# Design review: a minibinder for a ribonuclease P protein

The ribonuclease P protein component from Geobacteraceae posed a problem of charge. The site was crowded with arginines and lysines, whose long, flexible side chains are well solvated by water, and it also included nonpolar residues on strands and on an adjoining helix. A binder to such a surface has to repay the cost of displacing water from charged groups while fitting the shapes between them.

Target sequence: MSARGNSFPKQYRLLSRSEYLRLSDSKTVVSGRSFLVVWRENGYEYPRLGITASRKTGNAVVRNRLKRHIREFFRHHCSLLPGVDLNVIVRRQAAENSAAALSSELQRAFQQIGSRTCCHESL

The starting design was a minibinder of 69 residues, with two helices joined by a long acidic loop.

Starting binder sequence: QPLSPEERRMRIINEGLDRYRQLLEAGAEEALAAADEEEEEEEGLSPEDARIIRAEADVLHDFLDLADQ

Folding the sequences together gives this model.
């Protein structure tokens, strides 16, 4: 019974276009069927989440549902991530996939990011 | 010269990300002309920033669609 019921705190979110822009210099991308995830090390000890769901993803109801799913997944699995900023870009196909499939894709992406950040204590 | 299907897909995705980055940097309003909506994005993000981020992603989305063809 952790803080799962609490709202998504601002310190774990990208809060401005400039923060999305700083992330966009990244060459580190995880591509999947439902999501394209762009990420970058951020210098903090915790991850931060941005979500991009364009109008082509679906109507507002669909986009809000997908964003809520992504936020909830992030809240429960942010321990998989080191200090990175990430922008989860929702693809057109996401609305057609089950909640379980979406979660599996997010988990794979988070694990790939975690392994790419030198969690083997190099340096 | 010959691109595998995977190489073609990634090239298109990367081109889309480059265009998205350019629009974010410039604050380009052209992608915003297609956006119109009700919404209720993340708290803390200004309505203007949310609109720009969403609208500029329409351009990236076009590249993602192309990559899937």
């Amino acid at each position: 019974m952790s803080a799962r019921g609490n709202s998504f705190p601002k310190q774990y979110r990208l809060l401005s276009r400039s923060e999305y822009l700083r992330l966009s210099d990244s060459k580190t991308v995880v591509s999947g069927r439902s999501f394209l995830v762009v990420w970058r090390e951020n210098g903090y000890e915790y991850p931060r989440l941005g979500i991009t769901a364009s109008r082509k993803t679906g109507n507002a109801v669909v986009r809000n549902r997908l964003k809520r799913h992504i936020r909830e997944f992030f809240r429960h699995h942010c321990s998989l991530l080191p200090g990175v900023d990430l922008n989860v870009i929702v693809r057109r196909q996401a609305a057609e996939n089950s909640a379980a499939a979406l979660s599996s894709e997010l988990q794979r992406a988070f694990q790939q990011i975690g392994s790419r950040t030198c969690c083997h204590e190099s340096l | 010269q010959p691109l595998s299907p995977e190489e073609r897909r990634m090239r298109i995705i990367n081109e889309g990300l480059d265009r998205y980055r350019q629009l974010l940097e410039a604050g380009a309003e052209e992608a915003l002309a297609a956006a119109d909506e009700e919404e209720e994005e993340e708290e803390g993000l200004s309505p203007e920033d949310a609109r720009i981020i969403r609208a500029e992603a329409d351009v990236l989305h076009d590249f993602l669609d192309l990559a899937d063809q």

Every structure and outcome described here was predicted computationally, and none was tested in the laboratory. A script chose the mutations, and each candidate was built from and compared with the parent, meaning the best design at that point. All mutations were in the binder.

## 1. D36->Y and E42->Q

Predicted binding was reduced by D36->Y and E42->Q. Both removed a negative charge from the binder's loop, which may have lessened its attraction to the basic target. Neither the starting design nor this candidate had a dependable placement on the target, so no particular contact could explain the loss.

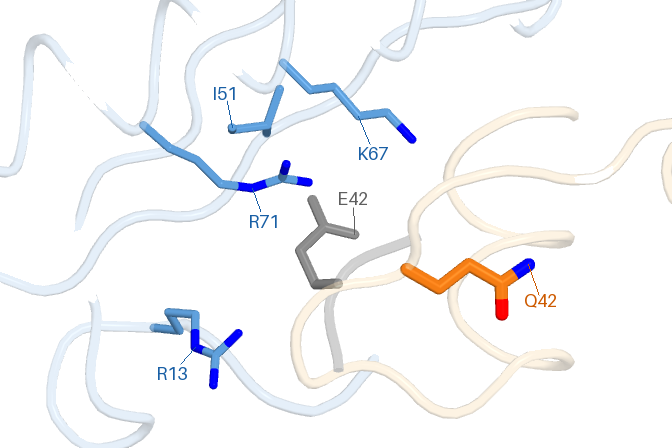
The binder mutation E42->Q is shown with target R13, I51, K67 and R71, with the old side chain in gray, the new one in orange and target residues in blue. In every panel, a dashed line is a polar contact in that particular model; the text goes by what most predictions agree on, which may be fewer bonds.

## 2. D36->A, E40->Q, E43->F and L64->I

Together, D36->A, E40->Q, E43->F and L64->I were predicted to weaken binding. Three loop acids were neutralized, and a leucine in the second helix became its beta-branched isomer. Lost charge was again a plausible cause, but the binding geometry remained too uncertain to interpret.

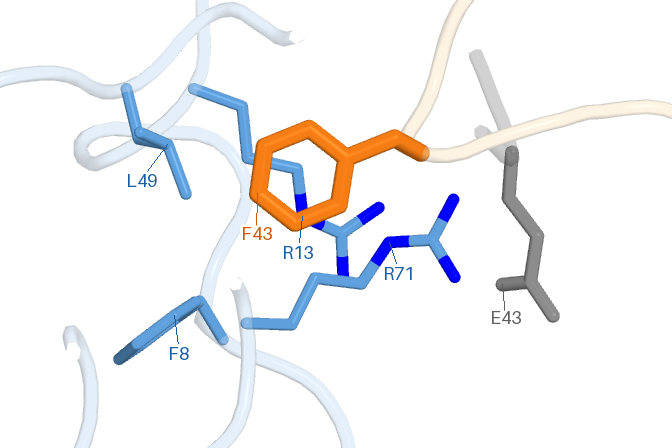
Binder E43->F is shown with target F8, R13, L49 and R71.

## 3. I53->W and R54->E

With I53->W and R54->E, predicted binding was reduced. This candidate put a bulky ring and an acid side by side in the second helix, and it still had no defined position on the target. Although no contacts could account for the result, making the binder more negative was evidently no guarantee of improvement.

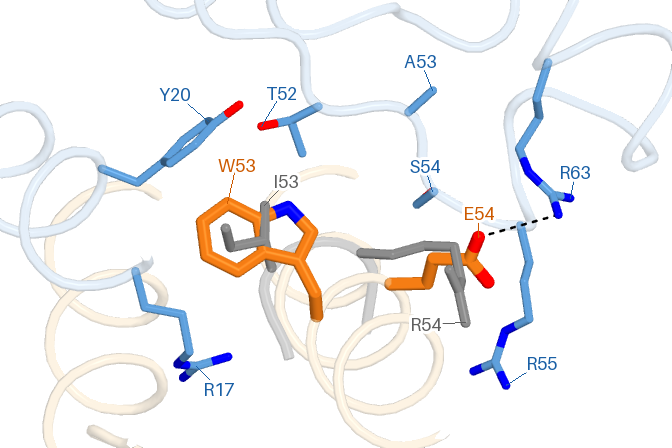
Binder R54->E and I53->W appear with target R17, Y20, T52, S54, R55 and R63.

## 4. E37->F

The single mutation E37->F left predicted binding essentially unchanged. Trading this loop acid for an aromatic ring did not settle the binder onto the target, and the starting design remained the parent.

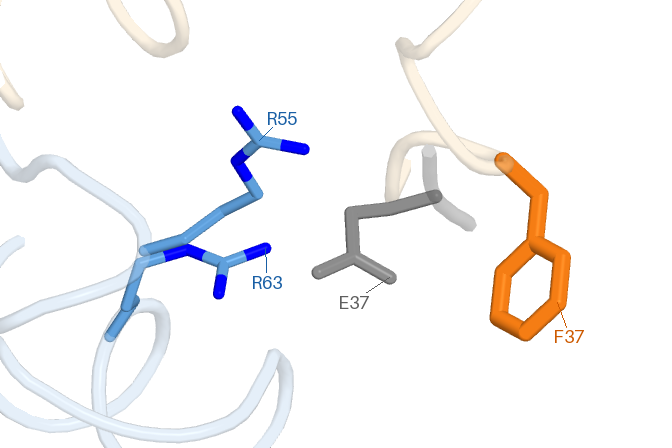
Binder E37->F is drawn with target R55 and R63.

## 5. E41->K, D49->N, H61->A and L64->N

The combination of E41->K, D49->N, H61->A and L64->N reduced predicted binding. It reversed a charge in the loop and took an acid, an imidazole ring and a hydrophobic side chain from the second helix. With no reliable model of either complex, these effects could not be separated.

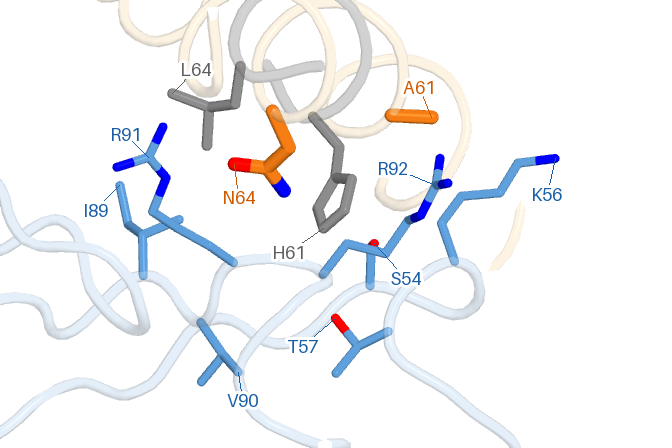
Binder H61->A and L64->N are shown with target S54, K56, I89, R91 and R92.

## 6. E41->Y

Predicted binding was improved by E41->Y, and this candidate became the parent. The binder now adopted an interpretable position on the target, yet its new Y41 made no persistent contact there. The gain belonged to this mutation alone, but direct contacts did not explain it. One possibility was that interrupting a run of glutamates changed the loop's preferred shape and helped the neighboring acids find partners.

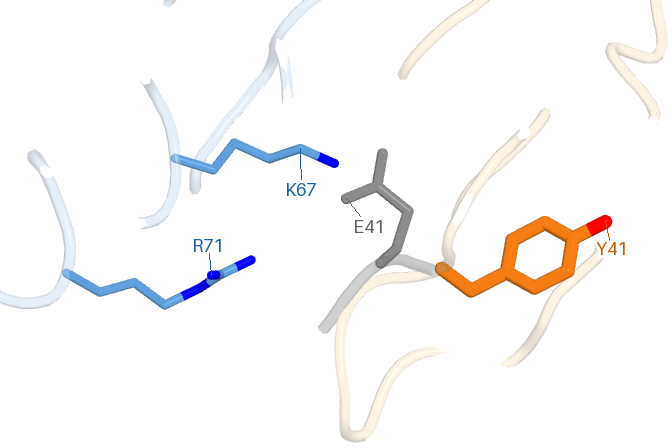
Binder E41->Y appears with target K67 and R71.

## 7. E40->K and R54->P

Introducing E40->K and R54->P was predicted to weaken binding. Binder E40 had rested against target N64, whereas the lysine found no lasting partner. Binder R54 had lain against target S54 and R55, despite the nearby positive charges of target R55 and R63, and the proline only grazed that segment.

Some new packing appeared elsewhere, but the salt bridges from binder E42 to target R71 and from binder E43 to target R13 were lost. Either a proline within the second helix or a charge reversal in the loop could have disturbed the fit.

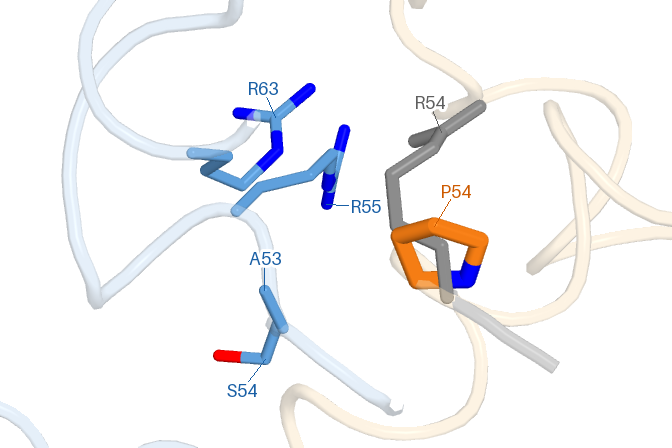
Binder R54->P is shown with target A53, S54, R55 and R63.

## 8. L24->F, E43->M, A57->L and L64->F

Predicted binding was greatly reduced by L24->F, E43->M, A57->L and L64->F. In the parent, binder L24 had packed against target R17 and L21, binder L64 had met target R91, and binder A57 had lightly touched target T52 and S54. Binder E43 had held target R13 through a salt bridge and a hydrogen bond from its own backbone.

The mutated binder could no longer be placed reliably. Three enlarged side chains may have crowded the interface, and methionine could not replace the ion pair, but no single cause was isolated.

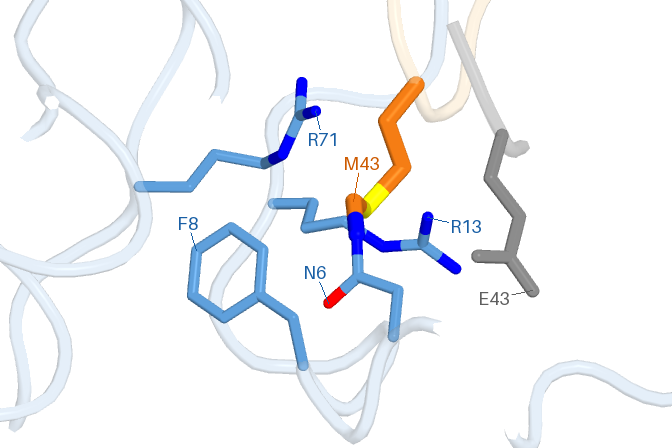
Binder E43->M is drawn with target N6, F8, R13 and R71.

## 9. L64->Q

On its own, L64->Q reduced predicted binding. The binder's leucine had lain against target R91, and with glutamine the complex lost its defined arrangement. Arginine has a hydrocarbon stem that offers a packing surface, which a polar amide probably suited less well. Isoleucine, asparagine and phenylalanine at this position had also accompanied losses, though always alongside other mutations.

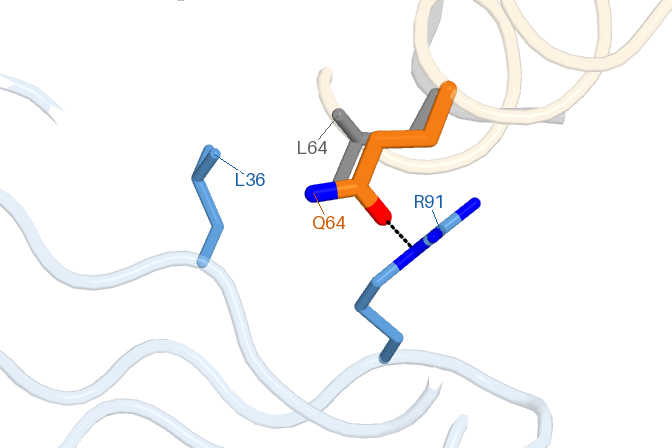
Binder L64->Q appears with target L36 and R91.

## 10. D36->G and E40->H

The pair D36->G and E40->H was predicted to weaken binding sharply. Binder D36 had formed a salt bridge with target R63, and binder E40 had contacted target N64. After mutation, no dependable binding geometry remained. The loss of acidic groups and the extra flexibility of glycine were both reasonable explanations.

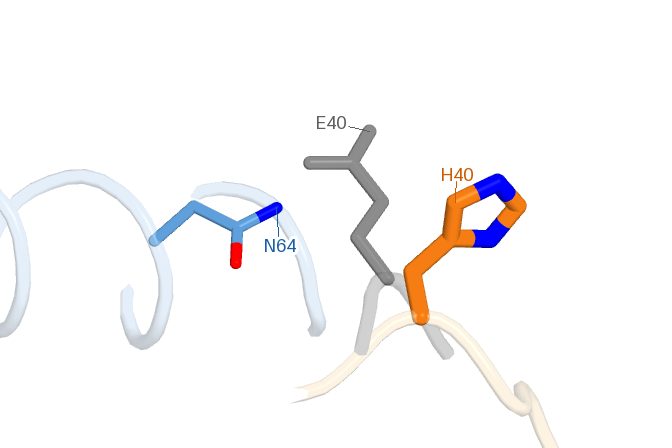
Binder E40->H is shown with target N64.

## 11. L17->N, A35->G, A57->V and D58->E

A large reduction in predicted binding followed L17->N, A35->G, A57->V and D58->E. Binder L17 had covered the nonpolar target residues L36 and V38, while binder D58 had hydrogen-bonded to target S54 and leaned on target K56. Binder A57 had made only glancing contact, and binder A35 none that persisted.

The candidate's placement became uncertain. Asparagine was chemically a poor match for the hydrophobic patch, although the larger side chains in the second helix or a looser loop could also have contributed.

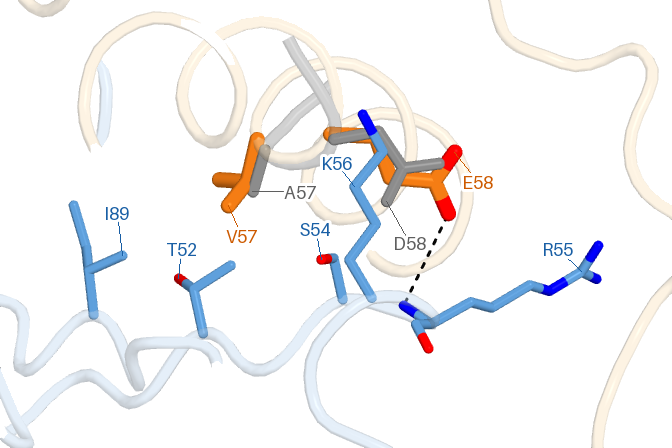
Binder D58->E and A57->V are drawn with target T52, S54, R55, K56 and I89.

## 12. E39->D and A55->I

With E39->D and A55->I, predicted binding was greatly improved, and both were carried forward. Binder E39 had paired with target R63, while the shorter aspartate bridged to target K67 as well. Binder A55 had lacked a steady partner, but isoleucine reached target R55 and packed against it.

Elsewhere, binder Y20 gained contact with target T52 and binder E37 hydrogen-bonded to the backbone of target A60, although binder D36 lost its salt bridge to target R63. A better positioned carboxylate and added nonpolar contact may both have helped, but neither mutation was tested alone.

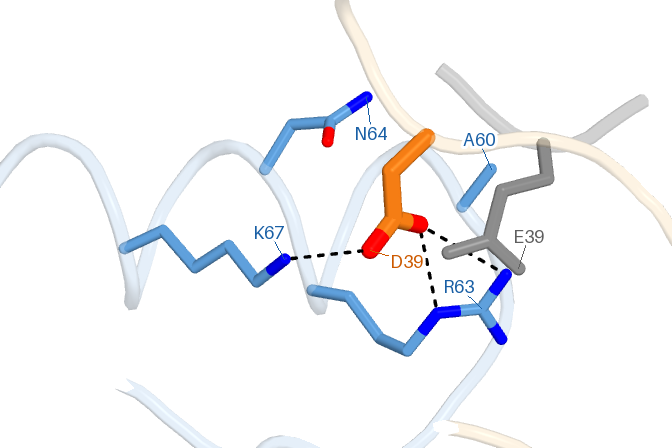
Binder E39->D is shown with target A60, R63, N64 and K67.

## 13. N14->Y and H61->Q

The mutations N14->Y and H61->Q were predicted to strengthen binding, giving a new parent. Where binder N14 had made no lasting contact, tyrosine lay against target K27 and hydrogen-bonded to its backbone. Binder Q61 kept the histidine's packing with target K56, R91 and R92 and its bond to the R92 backbone, but gave up contacts with target S54, T57 and V90.

In the loop, binder E40 gained salt bridges to target R63 and K67. The tyrosine's longer reach offered a plausible explanation for the gain, though its share remained unresolved.

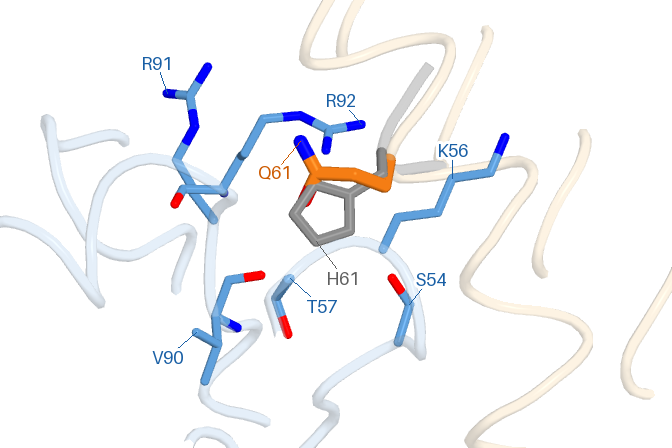
Binder H61->Q appears with target S54, K56, T57, V90, R91 and R92.

## 14. R54->W

By itself, R54->W greatly reduced predicted binding. The binder's arginine had fitted against target S54 and R55, whereas tryptophan only brushed target I51 through R55 and K67. The loop's pairings also shifted, with binder E40 and E42 losing their salt bridges to target K67. Removing a positive charge near target R63 might have seemed helpful, but the broad, rigid ring apparently could not reproduce the fit of a long, flexible side chain.

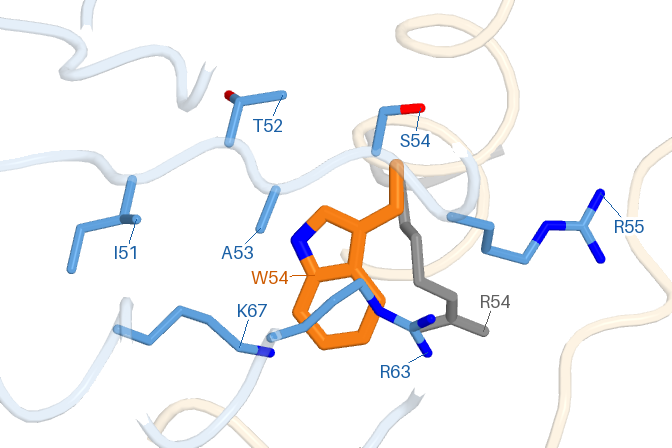
Binder R54->W is drawn with target I51, T52, A53, S54, R55, R63 and K67.

## 15. Y20->F and E38->D

Predicted binding was about the same after Y20->F and E38->D, so the parent was retained. Binder Y20 had packed against target T52, while phenylalanine only skimmed target S24, T52 and N87. Either acid at binder position 38 made only marginal contact near target A60. Salt bridges to target R63 and K67 passed from binder E40 to D39, suggesting that neighboring loop acids could stand in for one another.

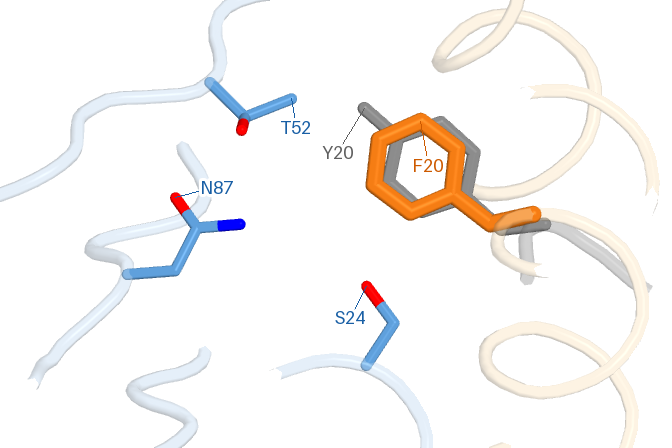
Binder Y20->F is shown with target S24, T52 and N87.

## 16. L45->A and D58->N

Combining L45->A with D58->N reduced predicted binding. Binder L45 had spanned target L15, S16 and Y20, of which alanine reached only L15. Binder N58 preserved the aspartate's hydrogen bond to the backbone of target R55 and its contact with target K56, but no longer packed against R55. A smaller hydrophobic footprint, the loss of an acid beside basic residues, or both could have been responsible.

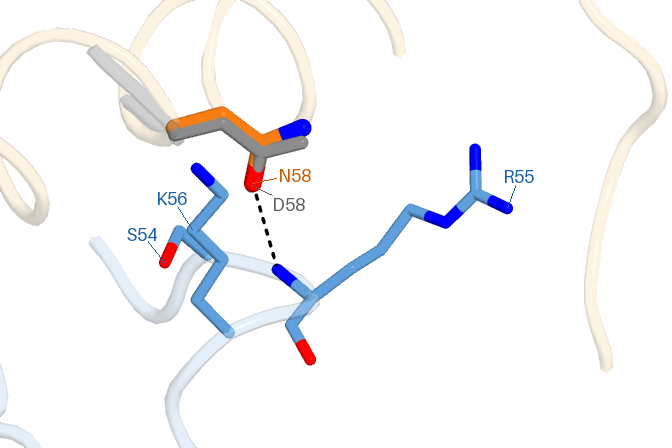
Binder D58->N appears with target S54, R55 and K56.

## 17. R9->T, Y20->N, I53->F and R54->K

The set R9->T, Y20->N, I53->F and R54->K was predicted to weaken binding substantially. Binder T9 lost the arginine's hydrogen bond to target S31, and binder N20 lost the tyrosine's contact with target T52. Binder F53 still met target Y20 and T52, as isoleucine had. Binder K54 kept the positive charge but only grazed target R55. Contact thus thinned at several places, and the loss could not be assigned to any one of them.

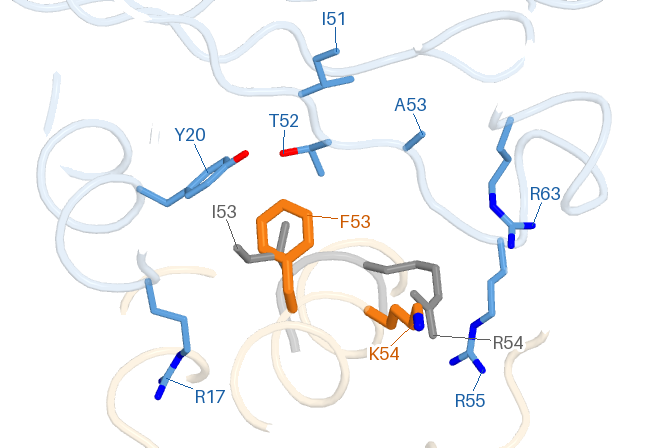
Binder I53->F and R54->K are drawn with target R17, Y20, T52, R55 and R63.

## 18. R21->K, E30->P, A33->E and E48->R

Predicted binding was improved by R21->K, E30->P, A33->E and E48->R, and all four were kept. Binder K21 retained the arginine's contacts with target S24 and D25, adding a salt bridge to D25 and packing against target L21. Binder P30, like the glutamate before it, had no steady partner. At two other previously unengaged positions, binder E33 lightly touched target R55 and binder R48 came near the like charge of target R17.

Loop contacts rearranged as well, with binder D39 pairing with target R63 as binder E40 let go. The lysine's ion pair was the clearest local gain, but the improvement belonged to the whole set and did not show that each member helped.

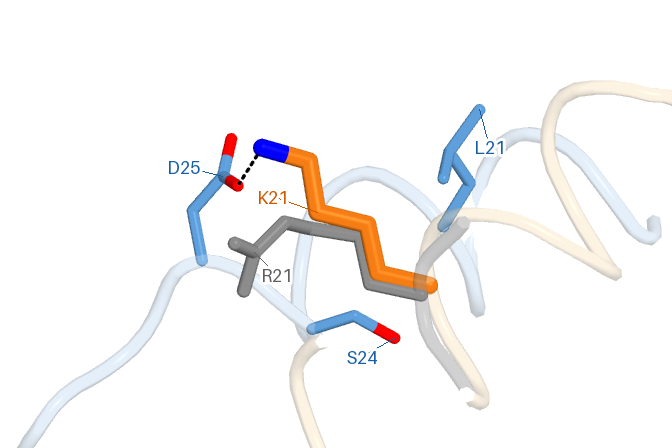
Binder R21->K is shown with target L21, S24 and D25.

## The resulting design and what the target favored

Candidate 18 was the best design overall, with a well-defined modelled interface and predicted binding greatly improved over the start. It carried N14->Y, R21->K, E30->P, A33->E, E39->D, E41->Y, E48->R, A55->I and H61->Q.

Final binder sequence: QPLSPEERRMRIIYEGLDRYKQLLEAGAEPALEAADEEDEYEEGLSPRDARIIRIEADVLQDFLDLADQ

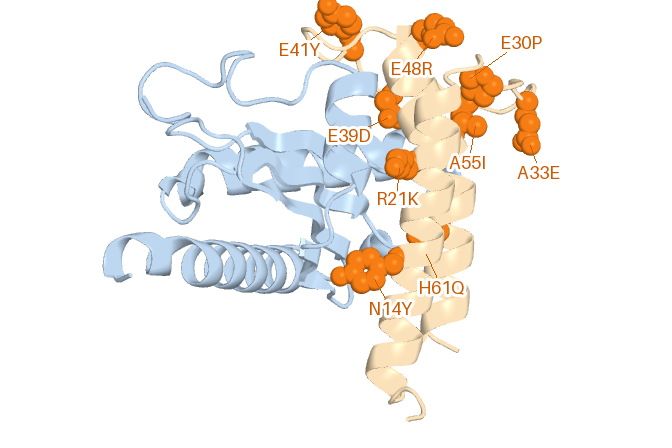
The whole final complex is shown with the target in pale blue, the binder in pale orange and the side chains that differ from the start as orange spheres.

The predictions favored acids positioned to meet particular basic residues. In the loop, binder D39 paired with target R63 and K67, binder E42 with target K67 and R71, and binder E43 with target R13. Along the second helix, binder D49, D58, D62, D65 and D68 paired with target R17, R55, K56, R92 and R91, respectively. Placement appeared to matter more than total charge, since tyrosine was preferred to glutamate at binder position 41 even without a steady contact.

They also favored aliphatic side chains of moderate size. Binder I13 and L17 covered the patch around target L36, binder L24 and L45 met the stretch from target L15 to L21, and binder I55 and L64 lay against target R55 and R91. Polar contacts completed the interface, with binder Y14 and Q61 bonding to the target's backbone and binder K21 pairing with target D25. Most of these assignments rested on modelled contacts and grouped mutations.

The most direct warnings came from single mutations, which disfavored tryptophan in place of binder R54 and glutamine in place of binder L64. With less certainty, the predictions argued against removing several loop acids together, enlarging binder A57, putting proline in the second helix, or replacing binder L17 and L45 with polar or smaller residues.